Antibody design against a bacterial HTH IS408-type protein

The target is a bacterial protein containing an IS408-type helix-turn-helix domain, and the sequence here may be only one domain of it. The site includes a largely hydrophobic loop and neighboring helices.

Target sequence: MPTERLSMRRIRDLLRLKFSQGMSDRAIAGSLGLSKGTVGNYLMRFTQAGLLWPLPSDLDDDSLELLLFPRPPMASLLNRSVPDWAAIDQELRRPGVTRALLWEEYRAQSPDGFGYAWLCLVLRAF

Starting antibody Fv: VH: EVKLEESGGGLVQPGGSMKLSCAASGFTFSDANMNWVRQSPEKGLEWVAEIRSKAYNYAIYYAESVKERFTILRDDSKSSVYLQMNSLRAEDTGIYYCSRRPGILSYGRPRGMDVWGAGTTVTVSS VL: DIQMTQSPTSLSASVGETVTITCRTSENIYGLLTWYQQKQGKSPQVLVYNSVYLADGVPSRFSGSGSGTQYSLKINSLQPEDFGTYYCQHRFTSDTTFGGGTKLEIK

Structure prediction before any mutation:
């Protein structure tokens, strides 16, 4: 049977036990009813996402899930301040225009907007 | 274009104090985790301190060897990070680098310390 | 605290040779290891991040590998510009540390 993905709440508990409580992977596995291998896989996903503990205070569960379980996202999935992706893609064709530059412009106008990693993931879908 | 420039190093007697400055340009400073790393022939590279980005609530971490003697500070309005060093010892002698460690939310890719300054030399000697 | 042991401390090699530098950790760091190159008189530069990914502009003769507590940097077909000092670093905990360095010298 395929193993169900932990809820974001339980993943946050796993991370807290590891980084705030200093528990071993084995002890975490026992506490949460998981295998040691499963604990290791979630910790690997955390490091591959480039996240740091403690997590940013404004990182909601939808954004955390996309960072931990990346896949081609649709622009409307999160219903946040969505950049004009078509305009961004078009501007990237101009010489000297970078994703970092356009992301900075987006965030200046949308302080509650998505991170740079999210912008790059969406632009790959174009 | 992305640039870090350290200043404020020099000769200081044991027990003295010194403040280093690092000016940043070419990137959104408030989204970066900023670090000081020092280098000596005896120890090689030695991480000194980190002050995290606004997204991480400016959390601060110190190497045990400098804790309670050094203070890292940042001023996002001036795109600058500082290191106040008190009670200096001979073993604090070295080249002090300012470096950026980008977070996934800020720059979309997990990386180590991807931007370094040229360094400023601190010599603690009688 | 996670202990970092980098080996060898120094290494002599000729242009065209292949070398491997190793970094061992006291605990599993789940691949969160970065390799830096420092040329004489310069500041360090990232070569490999997250143990396996080449930084932009780094030649493909460099490769990183490893998992768990053991990581390696391999340099195929050494070039004159590859001589210098190499450092590993973990970022798994807040008290990040560097390895002791490996000085790569021309034979």
């Amino acid at each position: 049977m395929p193993t169900e993905r932990l809820s974001m709440r339980r993943i946050r508990d796993l991370l807290r036990l590891k980084f705030s409580q200093g528990m071993s992977d084995r002890a975490i596995a026992g506490s949460l009813g998981l295998s040691k291998g499963t604990v290791g896989n979630y910790l690997m996903r955390f490091t591959q996402a480039g996240l740091l503990w403690p997590l940013p205070s404004d990182l909601d569960d939808d954004s955390l899930e996309l960072l931990l379980f990346p896949r081609p996202p649709m622009a409307s999935l999160l219903n946040r301040s969505v950049p004009d992706w078509a305009a961004i893609d078009q501007e990237l064709r101009r010489p000297g225009v970078t994703r970092a530059l356009l992301w900075e412009e987006y965030r200046a106008q949308s302080p509650d907007g998505f991170g740079y990693a999210w912008l790059c993931l969406v632009l790959r879908a174009f | 274009e992305v640039k870090l420039e350290e200043s404020g190093g020099g000769l200081v007697q044991p027990g003295g104090s010194m403040k280093l400055s690092c000016a940043a340009s070419g990137f959104t400073f408030s989204d970066a985790n900023m670090n000081w790393v020092r280098q000596s022939p005896e120890k090689g590279l030695e991480w000194v301190a980190e002050i995290r980005s606004k997204a991480y609530n400016y959390a601060i971490y110190y190497a045990e060897s400098v804790k309670e003697r050094f203070t890292i500070l940042r001023d996002d309005s001036k795109s600058s990070v500082y290191l106040q060093m008190n009670s200096l010892r001979a073993e604090d002698t070295g080249i002090y680098y300012c470096s950026r460690r980008p977070g996934i939310l800020s720059y979309g890719r997990p990386r180590g310390m991807d931007v370094w300054g040229a360094g400023t030399t601190v010599t603690v000697s009688s | 605290d996670i202990q970092m042991t980098q080996s060898p401390t120094s290494l002599s090699a000729s242009v065209g040779e292949t070398v491997t530098i190793t970094c061992r950790t006291s605990e599993n760091i789940y691949g969160l290891l970065t390799w830096y190159q420092q040329k004489q008189g310069k500041s360090p530069q990232v070569l490999v991040y997250n143990s396996v990914y080449l930084a932009d502009g780094v030649p493909s003769r460099f490769s990183g590998s490893g998992s768990g507590t053991q990581y390696s940097l391999k340099i195929n077909s050494l070039q004159p510009e590859d001589f210098g000092t190499y450092y590993c670093q973990h970022r798994f905990t807040s008290d990040t540390t560097f390895g002791g360095g490996t000085k790569l010298e021309i034979k």

All structures and binding outcomes here are predicted by computation, and none is measured. Numbering runs sequentially along each chain.

At the start, heavy-chain R52 and Y56 hold the target loop around L52 and W53, while light-chain Y30, L32 and F92 gather around target T47. Each variant is made from the current lead and compared with it.

The first variant combines heavy-chain N33G, A55L and N57D, and computed binding goes up. The leucine rests against target P56 and L121, where alanine only grazed P56, and the aspartate adds a hydrogen bond to target S57. Either could explain the gain, while the glycine gives up only a marginal contact. This becomes the current lead.

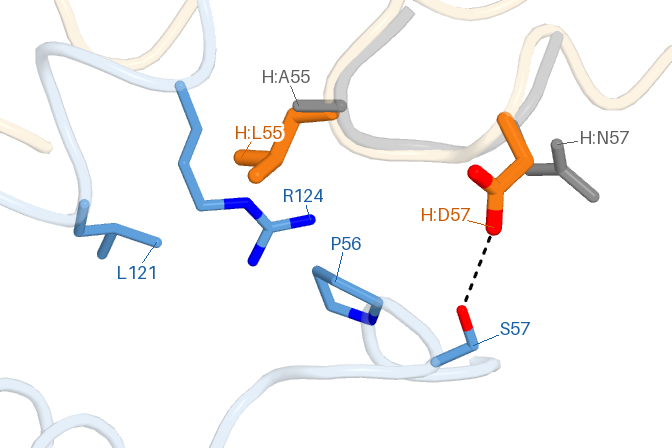
Heavy-chain A55L and N57D, with old side chains in gray, new ones in orange, and target P56, S57, L121 and R124 in blue. These views use one predicted model apiece and draw its polar contacts as dashes; some don't hold up in repeat predictions, and the text doesn't count them.

Heavy-chain R101P, L105H and G108N leave computed binding about the same. The antibody sits differently, and these positions lose their contacts with target L52, V122 and W118, which suggests those contacts are dispensable at this stage. The changes are not kept.

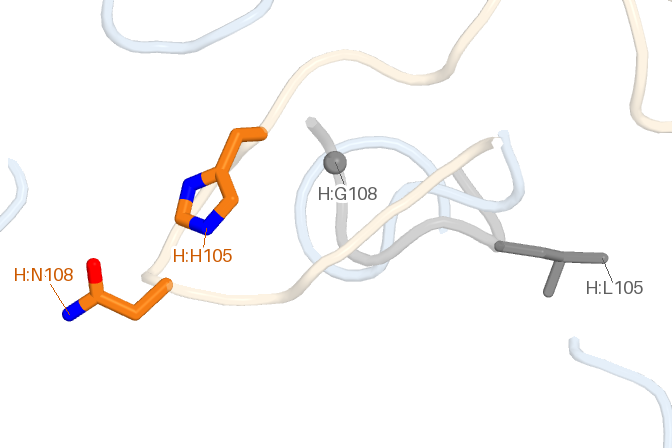
Heavy-chain L105H and G108N, with no target residue near enough to draw.

Heavy-chain R52V and Y56G with light-chain S94V are strongly disfavored by the calculation. The arginine and tyrosine had covered target L52 and hydrogen-bonded to the loop backbone, bonds that valine and glycine cannot reproduce. No reliable pose emerges, so this explanation rests on the old contacts alone.

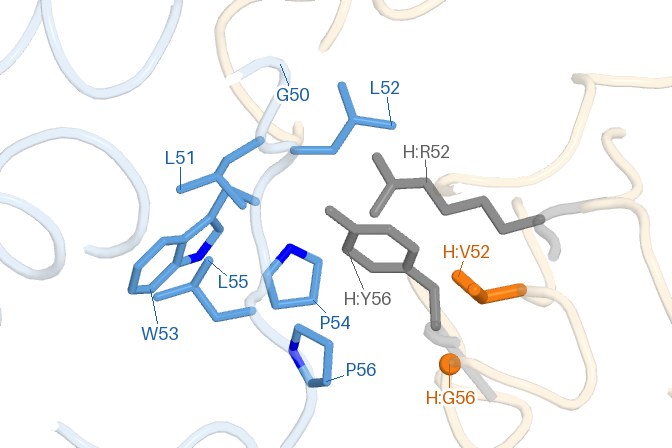
Heavy-chain Y56G and R52V beside the target loop from G50 to P56.

With heavy-chain Y107R and R109Y plus light-chain L32A, computed binding goes up sharply. The smaller alanine settles against target T47 and the pose shifts. The new heavy-chain residues leave target L78, V82 and F114 and only skim the C-terminal end. Their unchanged neighbors gain more: heavy-chain I104 meets target L67 and R124, and heavy-chain L105 meets target A117. The benefit may come from this reseating, and all three changes enter the current lead.

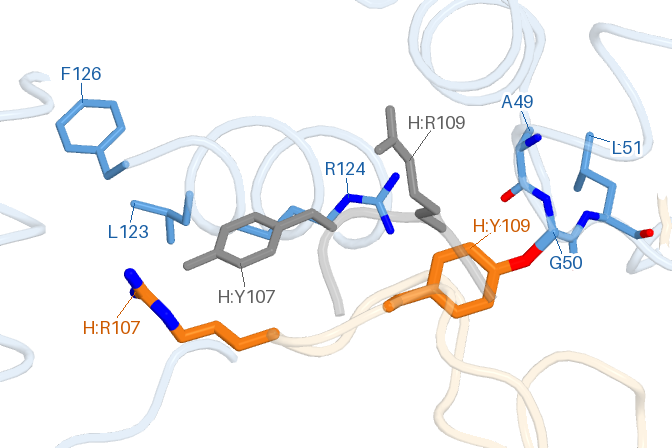
Heavy-chain Y107R and R109Y near target G50, L123, R124 and F126.

Heavy-chain L55M, D57S and L105M come out about level by the score. The methionines preserve contact with target P56 and C120, respectively, as expected of similar hydrophobic side chains. The hydrogen bond to target S57 disappears without evident net cost. The current lead stands.

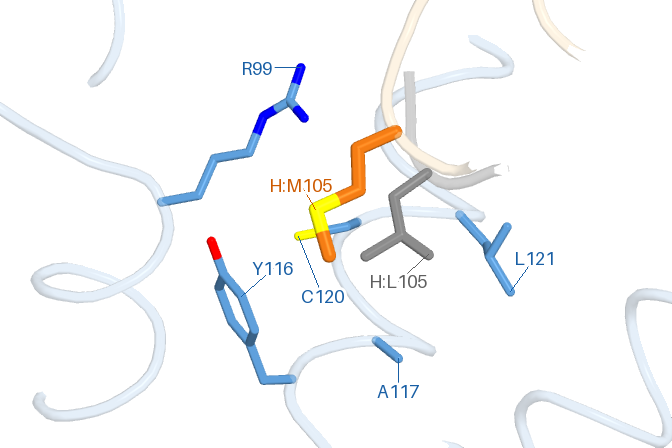
Heavy-chain L105M among target R99, Y116, A117, C120 and L121.

A variant with heavy-chain Y56L, D57T and Y109R is far inferior by the score. Leucine loses the tyrosine's hydrogen bond to the target L52 backbone, and in the shifted pose heavy-chain R52 releases target L52 and W53. New contacts from threonine to target P56 and D58, and from the introduced arginine to target M74, apparently do not compensate.

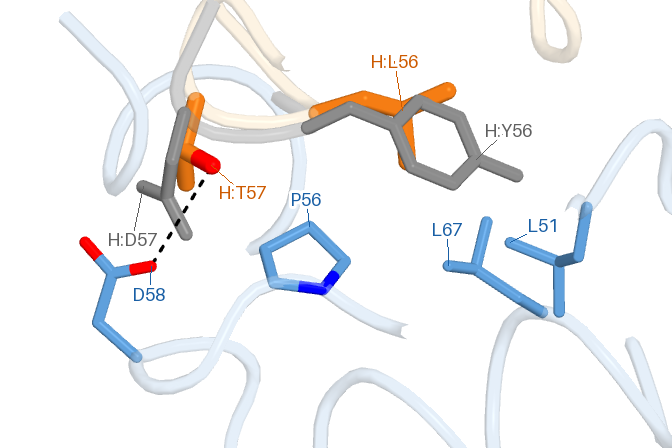
Heavy-chain Y56L and D57T with target L51, P56, D58 and L67.

Computed binding drops steeply with heavy-chain S106G and light-chain N50G and F92P. The asparagine's hydrogen bond to the target Q48 backbone is gone, and proline makes only glancing contacts where phenylalanine lay against target K18, F19 and T47. Heavy-chain I104 and L105 also lose contacts as the pose moves, so the cost may be shared.

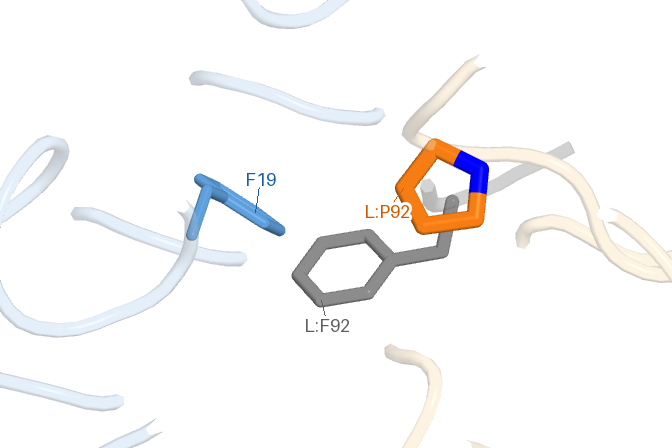
Light-chain F92P beside target F19.

Heavy-chain L55Y and P110Y with light-chain Y30N are heavily disfavored by the calculation. Asparagine retains target L43 and T47 but loses hydrogen bonds to target K18 and D25, probably because it is too short. The new tyrosines find target A125 and G50, yet the shifted pose breaks heavy-chain bonds to target S57 and R124.

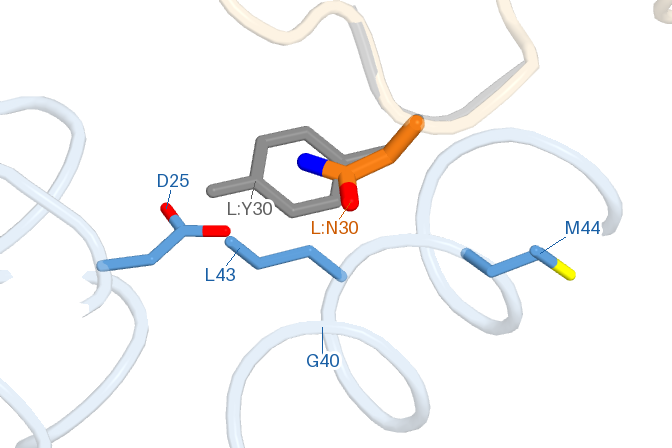
Light-chain Y30N near target D25, G40, L43 and M44.

Restoring starting residues through heavy-chain L55A, R107Y and Y109R makes little difference to computed binding. Contact with target P56 loosens, and the other two positions remain peripheral. This points to light-chain A32 as the likelier source of the earlier large gain, although it is not tested alone. The reversions are not adopted.

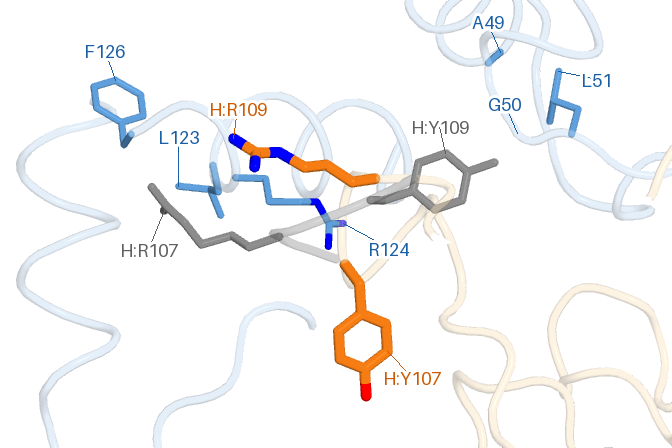
Heavy-chain R107Y and Y109R near target G50, L123, R124 and F126.

Heavy-chain Y56N with light-chain A32Q and R91K sends computed binding far down. Asparagine bonds to the target P54 backbone but lacks the ring that spanned target L52, L55 and P56. Lysine stays on target L52 without arginine's bond to the T47 backbone, while glutamine still touches T47. Both the lost ring and the lost bond are plausible causes.

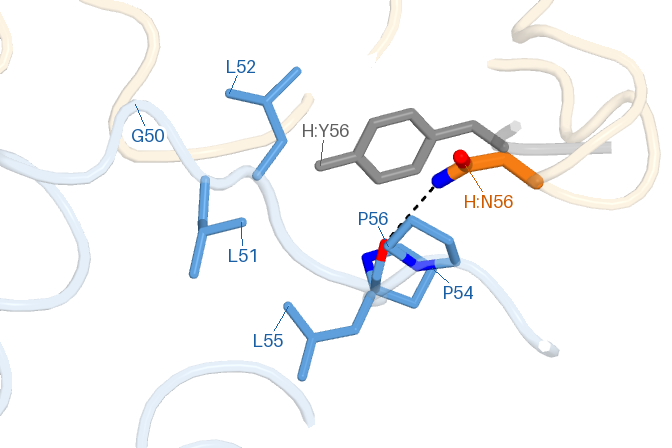
Heavy-chain Y56N beside target L52, P54, L55 and P56.

Heavy-chain L105I and R107W with light-chain Y30L prove much inferior by the score. The light-chain leucine fits against target L43, M44 and T47 but has no hydroxyl for K18 and D25. As the pose shifts, isoleucine exchanges the target A117, C120 and L121 patch for V122, and tryptophan merely brushes target F114.

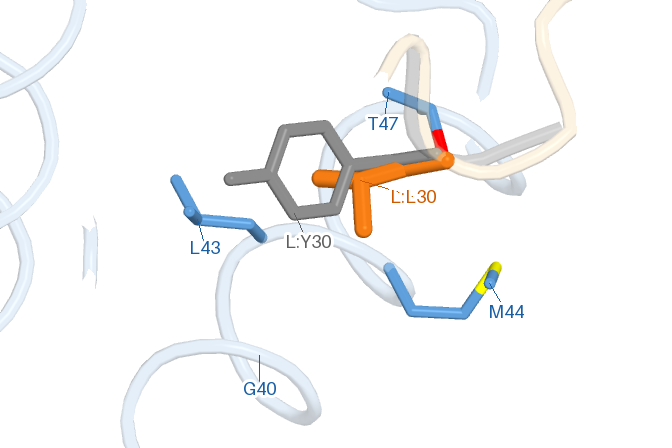
Light-chain Y30L against target G40, L43, M44 and T47.

The calculation strongly disfavors heavy-chain R52L and L55M with light-chain I29W. The new leucine still touches target L52, but its side chain cannot donate a hydrogen bond to the target W53 backbone. Methionine keeps target P56, and tryptophan adds bulk with little contact. Light-chain F92 also loses target K18, so either chain could be responsible.

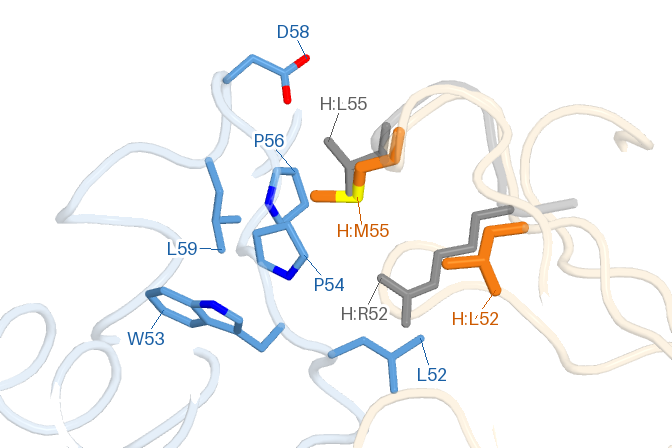
Heavy-chain L55M and R52L with target L52, W53, P56 and L59.

With heavy-chain R52A, I104S and P110H, computed binding goes down. Alanine gives up target L52 and W53, and the small, polar serine gives up target G50, L67 and R124. Histidine now leans on target G50, and new contacts from neighboring residues may soften the loss.

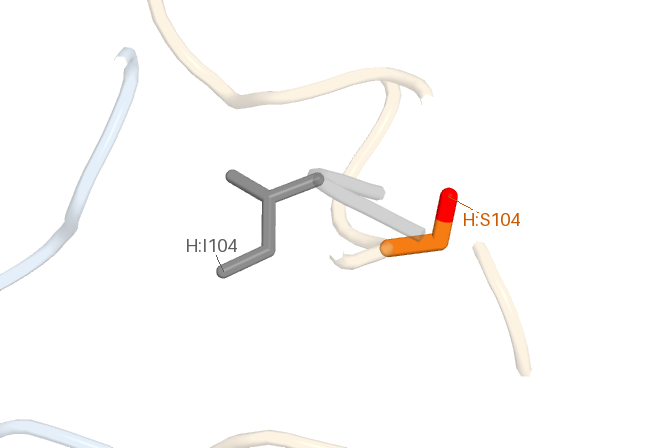
Heavy-chain I104S, with no target residue within drawing range.

Heavy-chain Y56H with light-chain N50P and F92Y is far inferior by the score. Histidine holds only target P56, proline loses the hydrogen bond to target Q48, and the new tyrosine keeps only target F19. Even the swaps between aromatic residues shed contacts in this combination.

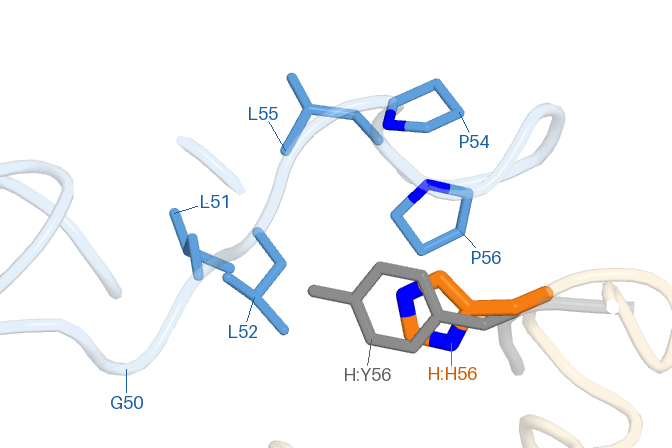
Heavy-chain Y56H alongside target L52, P54, L55 and P56.

Heavy-chain Y109Q with light-chain Y30T and Y53S lowers computed binding. Threonine retains only target L43, losing the polar links to K18, D25 and T47. The other two positions had only faint contacts, making Y30T the likeliest cause.

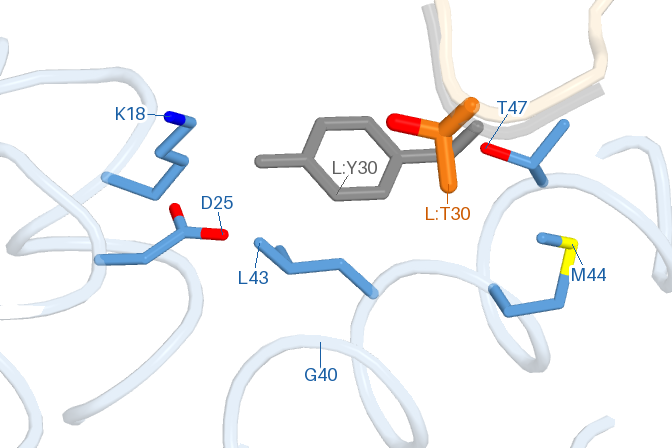
Light-chain Y30T with target K18, D25, L43 and T47.

Heavy-chain L55P and L105E with light-chain D95R are disfavored by the calculation. Glutamate leaves target A117, C120 and L121, plausibly because a charge is costly to bury there, and heavy-chain I104 loses contacts too. Proline gains a backbone hydrogen bond with target S57, while the arginine makes no lasting contact.

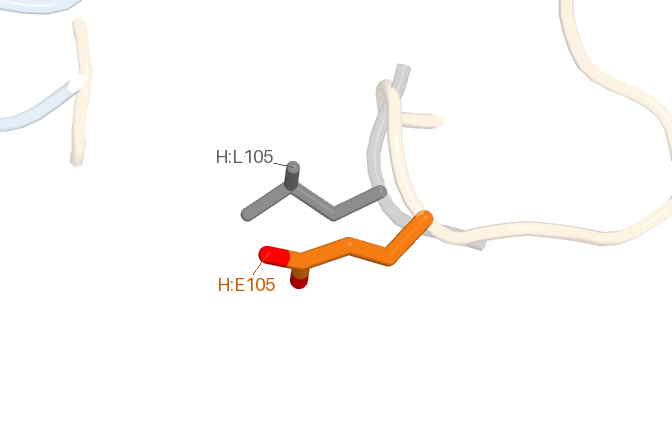
Heavy-chain L105E, with no target residue close enough to show.

The best design overall is the fourth variant, carrying heavy-chain N33G, A55L, N57D, Y107R and R109Y with light-chain L32A. Its computed binding is far above that of the start, and its interface is predicted with confidence.

Final sequence: VH: EVKLEESGGGLVQPGGSMKLSCAASGFTFSDAGMNWVRQSPEKGLEWVAEIRSKLYDYAIYYAESVKERFTILRDDSKSSVYLQMNSLRAEDTGIYYCSRRPGILSRGYPRGMDVWGAGTTVTVSS VL: DIQMTQSPTSLSASVGETVTITCRTSENIYGALTWYQQKQGKSPQVLVYNSVYLADGVPSRFSGSGSGTQYSLKINSLQPEDFGTYYCQHRFTSDTTFGGGTKLEIK

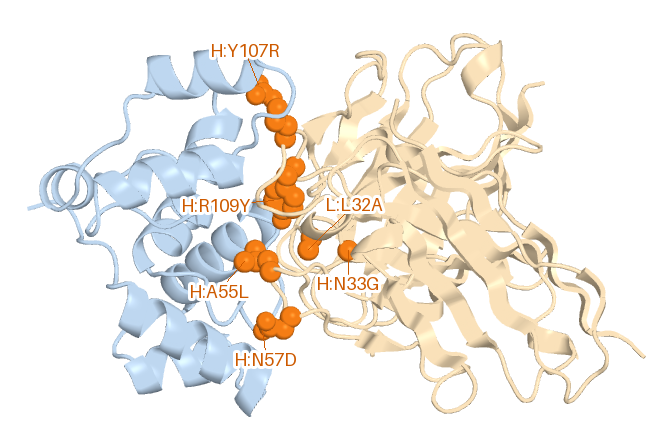
The whole final complex, with the target in pale blue, the antibody in pale orange and side chains that differ from the start as orange spheres.

The predictions favor an antibody that engages three parts of this target, though individual roles are inferred from grouped changes. On the target loop from L52 to P56, they favor heavy-chain R52 and Y56, large side chains that both cover hydrophobic surface and hydrogen-bond to the backbone. On the neighboring helices, they favor light-chain Y30 reaching target K18 and D25, light-chain F92 against target F19, and light-chain N50 and R91 bonding to the target Q48 and T47 backbone. A small residue at light-chain position 32 probably helps this face seat. Toward target L67 and the A117 to L121 patch, they favor hydrophobic heavy-chain I104 and L105, with methionine tolerated at 105.

Heavy-chain positions 55, 57, 107 and 109 appear more forgiving. The changes to avoid, on these predictions, are those that shorten the anchoring arginines and aromatics, remove their hydrogen-bonding groups, or put polar or charged side chains at heavy-chain 104 and 105 in this pose.